# A minibinder against a probable inactive acireductone dioxygenase

The starting design was a 63-residue minibinder with three strands and a helix. It laid its strands against a loop and an acidic helix of the target, a probable inactive acireductone dioxygenase from Chromadorea. Every structure and binding outcome described here was computed, and none was measured.

Target sequence, possibly one domain of the protein: MVQIWQMEAYPCGDPRLPHHLFPPKMINPDELAKRTGTLYWKLDVSDQIGLSKRLTLLKKERSFKREDVFTLDAETTANFQDKIEELFEESCIAEDQARMIIDGCAYYDVEDKDGNWVRILCENGDLILIPAHTNFRFTTTPKNFVKMRRFFKDTENNTD

Starting binder: MRIYRIEKAKIRFNEKRDHYRIVLIARNDEDGEESRFFFWFRKDDGLSLAELLELAAERLRRQ

Folding the sequences together gives this model.
């Protein structure tokens, strides 16, 4: 089961550590969706046919029209530490975003409607959708490695 | 307890959230791994932060 927990809004120290509250407050995907609008699915990345069908439906349902493969790896990524620090900056985007972890792991932090923050440990086969206008931030774990597919909406007709 | 060598310090103000953030870039003496440590301070604590940083800078220059 995916691990999701409430955390401090400003996690002092190393962001790549878990930053559980004391006592820990674990939540499930239904609570994640209720509090933040963020949706979660567990996909089997070894089932290429099933994966392709599910992602095709997601893309149609959410109007995702572009995608890429994004990799962060402390051993190969130029300026890795500066990039991780930059990605941990709080961001807010006007479109829905989806991310699927193909390999490695990472944290996505999302702010809920009450100003509380929740941390999602995203691992192989985890797919999340962060709704438009949601504050979020990203970091790796101490393994310093993640590979993911990222899905983007086409906004050219709306923003021109 | 880990002992770290501090190699760099950065500070930034976030206008939307009204806070300062310090990032200490440090190296662990035991394994040589780089770590980054984040600290956030309220805008109202800025004077105390400035005094602390001035004291630290003064001590370092005496070496």
């Amino acid at each position: 089961m995916v691990q999701i927990w409430q955390m401090e809004a400003y996690p002092c120290g190393d962001p790549r550590l878990p930053h559980h509250l004391f006592p820990p407050k674990m939540i499930n995907p239904d609570e994640l969706a209720k509090r933040t609008g963020t949706l979660y699915w567990k996909l089997d990345v070894s089932d290429q046919i099933g994966l392709s069908k599910r992602l095709t439906l997601l893309k149609k349902e959410r109007s995702f029209k572009r995608e890429d493969v994004f990799t962060l790896d402390a051993e190969t990524t130029a300026n890795f530490q500066d990039k991780i620090e930059e990605l941990f900056e709080e961001s807010c985007i006007a479109e829905d975003q989806a991310r699927m972890i193909i390999d490695g792991c990472a944290y996505y932090d999302v702010e809920d409607k009450d100003g509380n923050w929740v941390r999602i440990l995203c691992e192989n086969g985890d797919l999340i959708l962060i709704p438009a206008h949601t504050n979020f931030r990203f970091t790796t774990t101490p393994k310093n490695f993640v590979k993911m597919r990222r899905f983007f909406k086409d906004t050219e007709n709306n923003t021109d | 307890m880990r002992i770290y060598r501090i190699e760099k310090a950065k500070i930034r103000f976030n206008e939307k959230r009204d806070h300062y953030r310090i990032v200490l870039i440090a190296r662990n003496d035991e394994d040589g791994e780089e770590s980054r440590f984040f600290f956030w301070f309220r805008k109202d604590d800025g004077l105390s932060l400035a005094e602390l940083l001035e004291l630290a800078a003064e001590r370092l220059r005496r070496q």

The binder's third strand ran along the target's Tyr10 to Pro15 loop. On that strand, Phe38 made a backbone hydrogen bond with target Gly13 and rested against target Pro15, Glu85 and Phe88, while Trp40 covered target Tyr10, Pro11, Cys12 and Phe88. Binder Lys10, Arg12 and Arg21 formed salt bridges to the target's Glu85, Glu89 or both, and binder Arg17 reached from a loop to target Glu90 and Glu111.

Each candidate was made from the best design so far, the incumbent, and compared with it.

## The strand face and the adjoining loop

With isoleucine in place of both His19 and Val23, on the second strand, the complex was predicted to be more stable, and this candidate became the incumbent. Position 19 still lay against target Tyr10, and position 23 against target Glu85. Binder Trp40 gained a hydrogen bond to the backbone of target Pro11 but left Phe88, and binder Arg12 replaced Arg21 in pairing with target Glu85. Isoleucine favors strands and may have offered a better nonpolar surface, though neither mutation was tested alone.

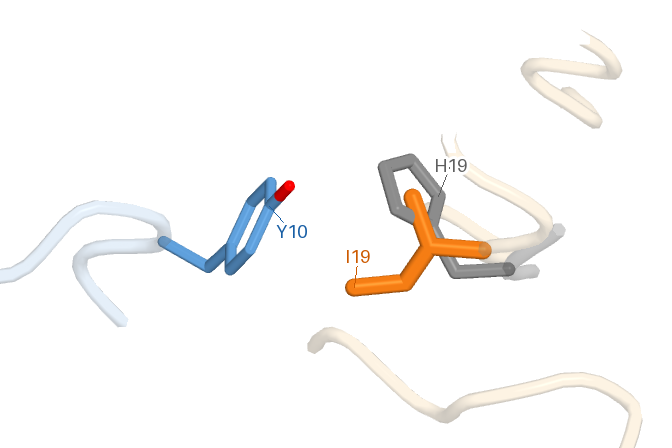
Isoleucine in place of His19 beside target Tyr10, with the old side chain gray, the new one orange and target residues blue. In every panel, a dashed line is a polar contact in that particular model; the text counts only contacts that most of the models share.

The next candidate had arginine in place of Phe38, and the computed verdict was detrimental. Arginine still touched target Pro15 and added a salt bridge to Glu85, but it lost the Gly13 backbone bond and the Phe88 contact, and brought its positive charge near target Arg16. The new salt bridge apparently did not make up for removing an aromatic ring from a nonpolar patch.

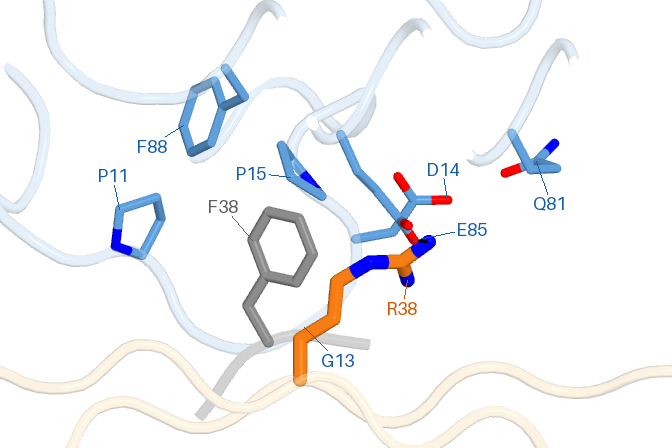
Arginine in place of Phe38, with target Gly13, Pro15, Glu85 and Phe88.

Tyrosine in place of Arg17 was expected to leave the binder holding the target far less tightly. Arginine had bridged target Glu90 and Glu111, whereas the tyrosine candidate could not be placed reliably on the target. A neutral ring cannot form salt bridges, which suggested that this acidic pair needed a positive partner.

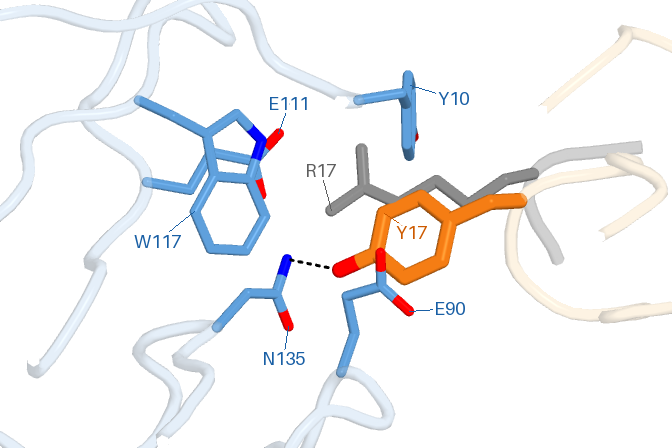
Tyrosine in place of Arg17, with target Tyr10, Glu90, Glu111 and Asn135.

Given serine in place of Ile19 and valine in place of Phe38, the modelled complex was far less stable. No dependable binding arrangement emerged. Both mutations shrank side chains that had covered the target, at Tyr10 and at Pro15 and Phe88 respectively, so lost nonpolar contact was a plausible cause.

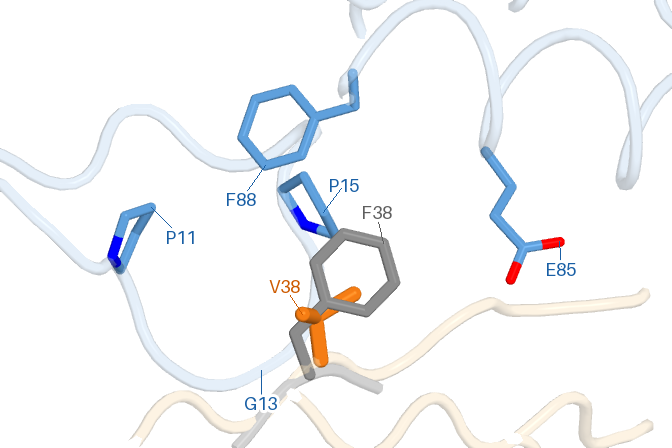
Valine in place of Phe38, with target Gly13, Pro15 and Phe88.

For asparagine in place of Arg12, on the first strand, with glycine in place of Ile19, the prediction was unfavorable. Position 12 lost its salt bridges to target Glu85 and Glu89, and position 19 no longer reached target Tyr10. Binder Trp40 also let go of the target's Pro11 backbone and Cys12. Either the missing charge or the missing bulk could have been responsible.

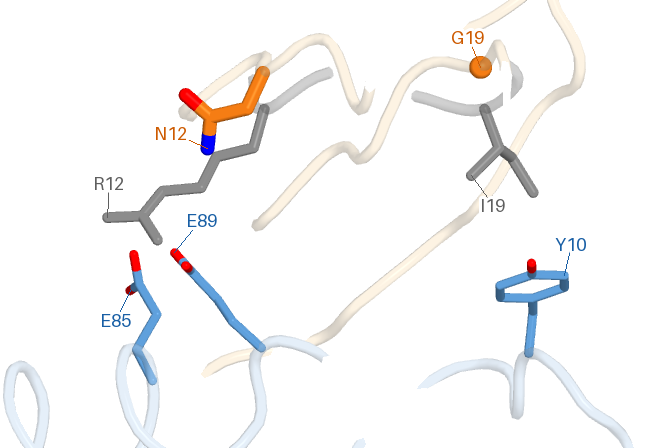
Asparagine in place of Arg12 and glycine in place of Ile19, with target Tyr10, Glu85 and Glu89.

Tyrosine in place of Arg17, now with leucine in place of Arg59 on the helix, gave much weaker predicted binding. This time the tyrosine lay against target Glu90 and Glu111 and hydrogen-bonded to Glu111 and Asn135, but the salt bridges were gone. Position 59 lost only a glancing contact with target Cys12. Since tyrosine alone had also fared badly, hydrogen bonds seemed a poor substitute for charge here.

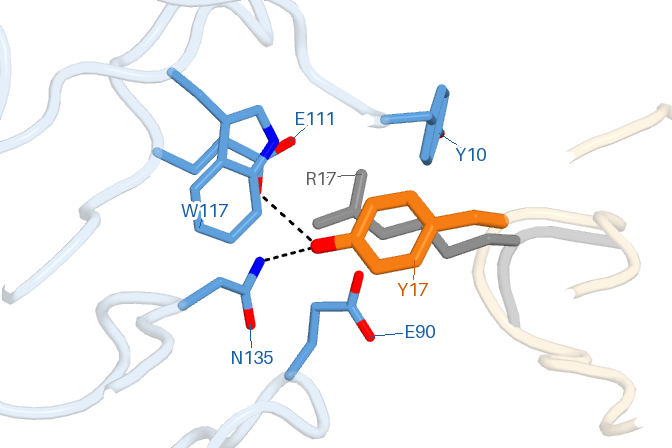
Tyrosine in place of Arg17, with target Glu90, Glu111 and Asn135.

## Along the target's loop and around its edges

Once the binder had leucine in place of Asn14 and isoleucine in place of Ser35, the complex was computed to be more stable, and this candidate took over as incumbent. On the third strand, Ser35 had only grazed target Arg16, whereas isoleucine settled against target Asp14. On the first strand, position 14 gave up a faint contact with target Glu90, and Arg12 lost its bridge to target Glu85. The added contact at position 35 was a plausible source of the gain, but it was not isolated.

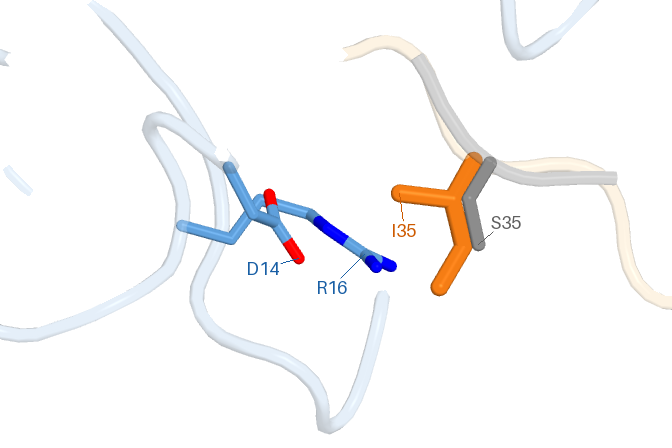
Isoleucine in place of Ser35, with target Asp14 and Arg16.

Glutamate in place of Arg17, with glutamine in place of Glu34, was predicted to be strongly detrimental. The candidate found no convincing position on the target. Glu34 had touched target Gln81 and hydrogen-bonded to it through its own backbone, which glutamine could in principle also do. The likelier problem was a negative charge facing target Glu90 and Glu111.

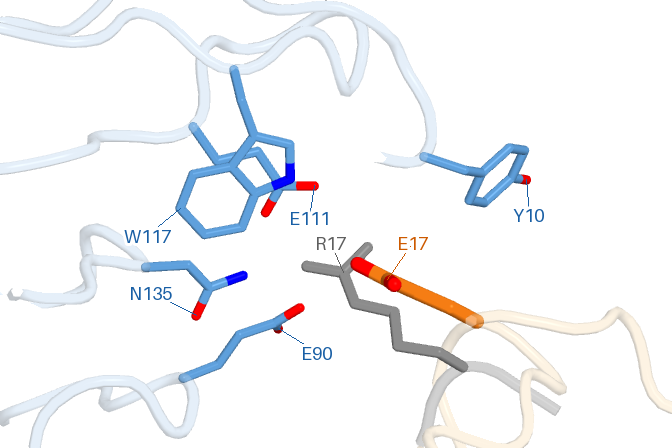
Glutamate in place of Arg17, with target Glu90 and Glu111 among the surrounding residues.

Proline in place of Trp40 left the binder gripping the target more tightly in the prediction, making this the new incumbent. The smaller ring kept the contacts with target Tyr10 and Cys12, though it lost the hydrogen bond to the Pro11 backbone. Elsewhere, binder Arg17 gained a hydrogen bond to target Tyr10, binder Glu33 paired with target Arg16, and binder Phe37 met target Asp14, while binder Arg21 lost its bridge to target Glu89. Proline often disrupts strands, but here removing the bulky indole may have let the neighboring residues settle closer.

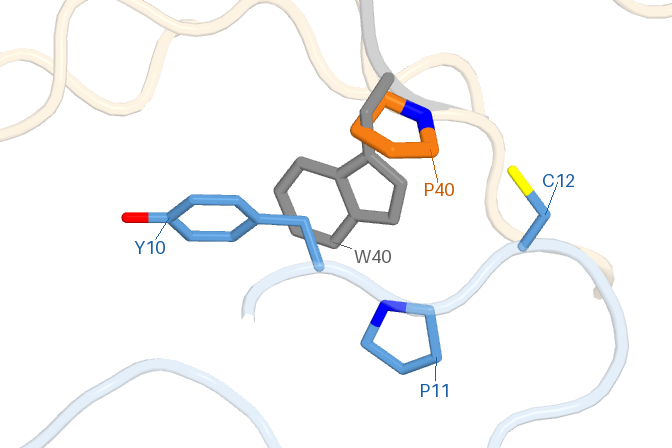
Proline in place of Trp40, with target Tyr10, Pro11 and Cys12.

## The patch at target Pro15 and Phe88

With lysine in place of Arg12 and arginine in place of Phe38, the complex was expected to be much less stable. The binder could not be positioned with confidence. Lysine preserved the charge that had paired with target Glu89, so suspicion fell mainly on the loss of the ring against target Pro15 and Phe88.

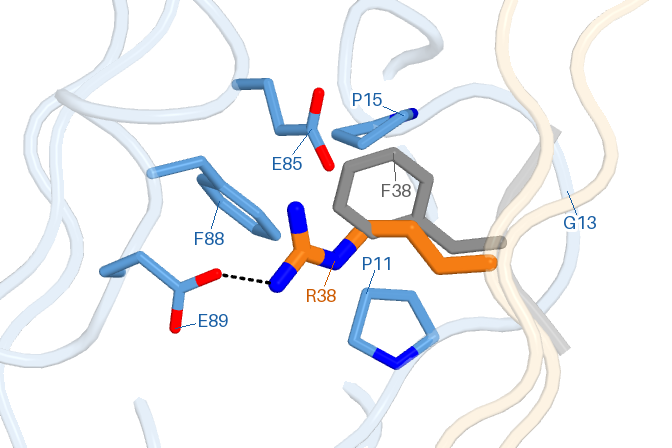
Arginine in place of Phe38, with target Pro15, Glu85, Phe88 and Glu89.

Another candidate combined arginine in place of Phe38 with leucine in place of Asp45, and its computed verdict was severely detrimental. It too lacked a trustworthy bound structure. Asp45 sat in a binder loop with no lasting target contact, which again pointed toward position 38, although an effect on the binder's fold could not be excluded.

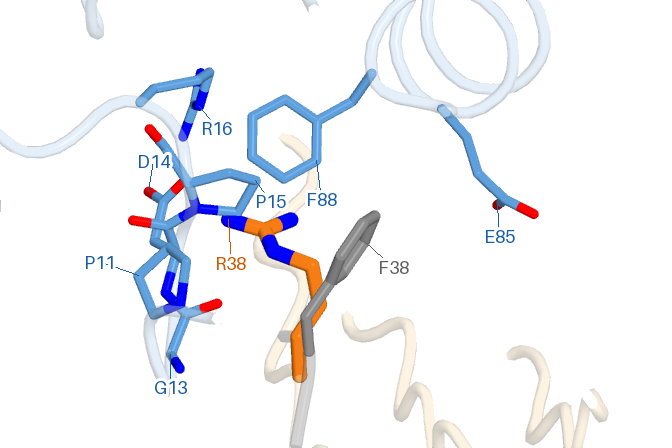
Arginine in place of Phe38, overlaid on the earlier design's pose, with target Pro15, Arg16 and Phe88.

Leucine in place of both Arg17 and Phe38 was predicted to loosen binding greatly. Leu38 kept the backbone bond to target Gly13 and the contacts with Pro15 and Phe88. Leu17 touched target Tyr10 and Glu90 but lost the salt bridges and the hydrogen bond to Tyr10. Binder Glu34 and Arg36 also slipped from target Gln81 and Asp82, respectively. The missing charge was the clearest explanation, but the pairing left open whether leucine would suffice at position 38.

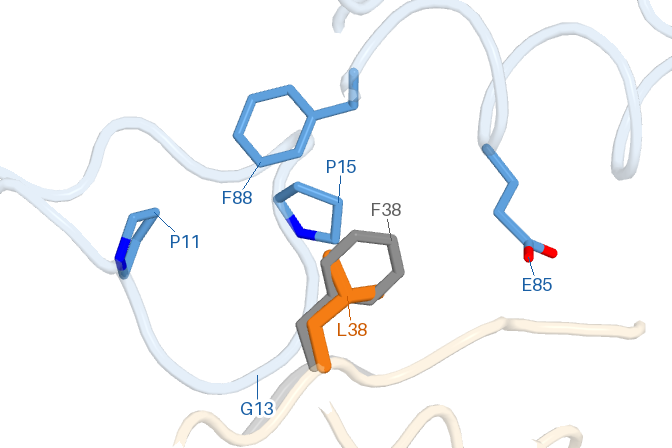
Leucine in place of Phe38, with target Gly13, Pro15 and Phe88.

When the binder carried alanine in place of Ile25 and arginine in place of Phe38, the modelled complex was again far less stable. Yet Arg38 kept phenylalanine's contacts, adding a hydrogen bond to the backbone of target Glu85 and a salt bridge to Glu89. Position 25, on the second strand, had no persistent target contact in either form. Binder Arg36, Phe37 and Phe39 lost contacts while Lys8 and Arg21 gained salt bridges, so the contacts did not readily explain so large a drop.

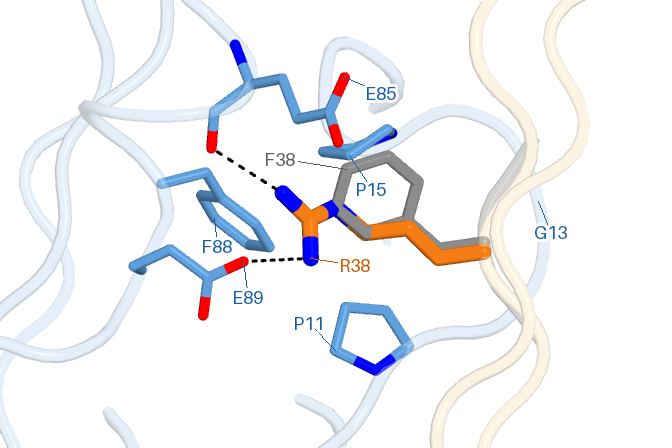
Arginine in place of Phe38, with target Gly13, Pro15, Glu85, Phe88 and Glu89.

Arginine in place of Phe38 was then tried alone on this incumbent and was predicted to be highly detrimental. Where phenylalanine had rested on target Pro15 and Phe88, arginine yielded no reliable binding mode. This mutation was therefore enough to account for the large losses in the paired candidates that had carried it.

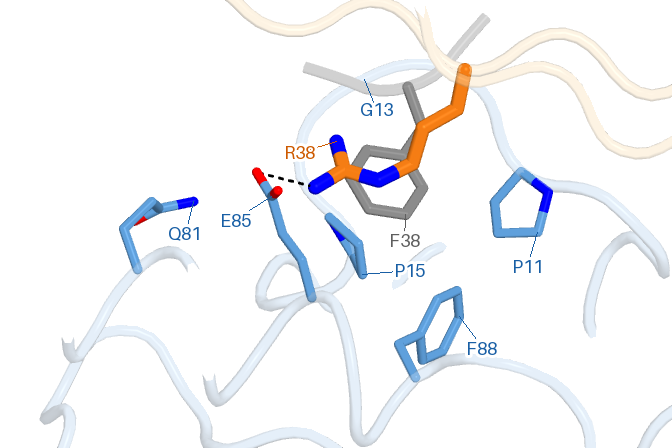
Arginine in place of Phe38, with target Gly13, Pro15, Gln81 and Phe88.

## The binder's helix and third strand

Arginine in place of Glu54, with glutamine in place of Arg62, left predicted binding about as tight as before, and the incumbent stayed. Neither helix position held onto the target before or after, which probably explained the tolerance. A new salt bridge from binder Lys16 to target Glu90 brought no evident benefit.

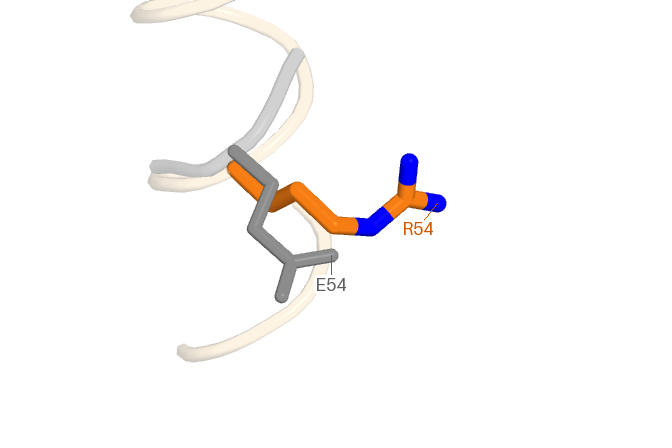
Arginine in place of Glu54, with no target residue near enough to be drawn.

With valine in place of Ile35 and isoleucine in place of Phe39, the complex was computed to be less stable. Valine still met target Asp14, but where Phe39 had covered target Cys12 and Gly13, isoleucine only brushed Cys12. Reduced coverage of the loop was the likely cost, though the two mutations were not separated.

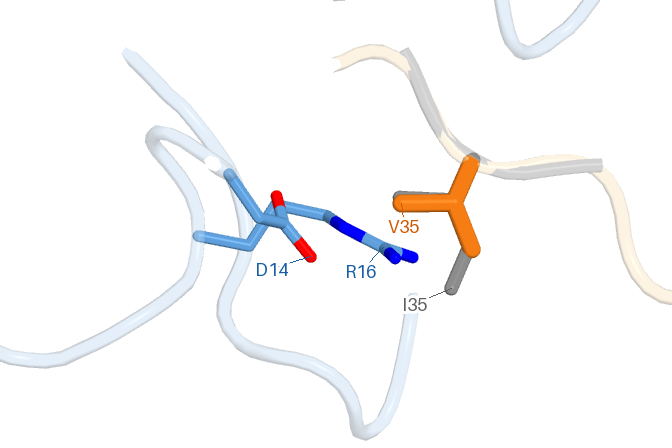
Valine in place of Ile35, with target Asp14 and Arg16.

## The complete interface

The best design was the candidate that introduced Pro40, and it also carried Leu14, Ile19, Ile23 and Ile35. It was predicted to bind far better than the start, with a confidently modelled interface.

Final binder: MRIYRIEKAKIRFLEKRDIYRIILIARNDEDGEEIRFFFPFRKDDGLSLAELLELAAERLRRQ

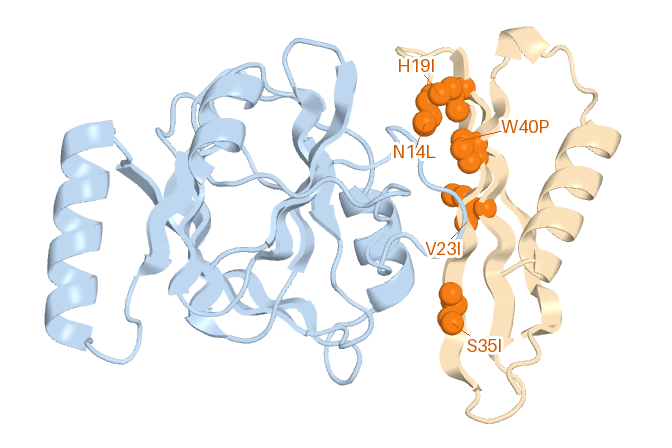
The whole final complex, with the target pale blue, the binder pale orange and side chains that differ from the start as orange spheres.

The predictions favored a binder with arginine at position 17, facing the target's Glu90 and Glu111, and phenylalanine at position 38, resting on target Pro15 and Phe88 with its backbone bonded to Gly13. Around these, they favored nonpolar cover for the target's loop: proline at 40 against Tyr10 and Cys12 and, on evidence from paired mutations only, isoleucine at 19 against Tyr10, isoleucine at 35 against Asp14, and phenylalanine at 39 against Cys12 and Gly13.

The preferred design met the target's acidic Asp82, Glu85 and Glu89 with binder Lys10, Arg12 and Arg36, set Ile23 against target Glu85, and paired Glu33 with target Arg16. Helix positions 54 and 62 appeared tolerant of change. The predictions argued against a neutral or acidic residue at 17, arginine at 38 even when it formed a salt bridge, and combinations that stripped the side chain at 19 down to serine or glycine.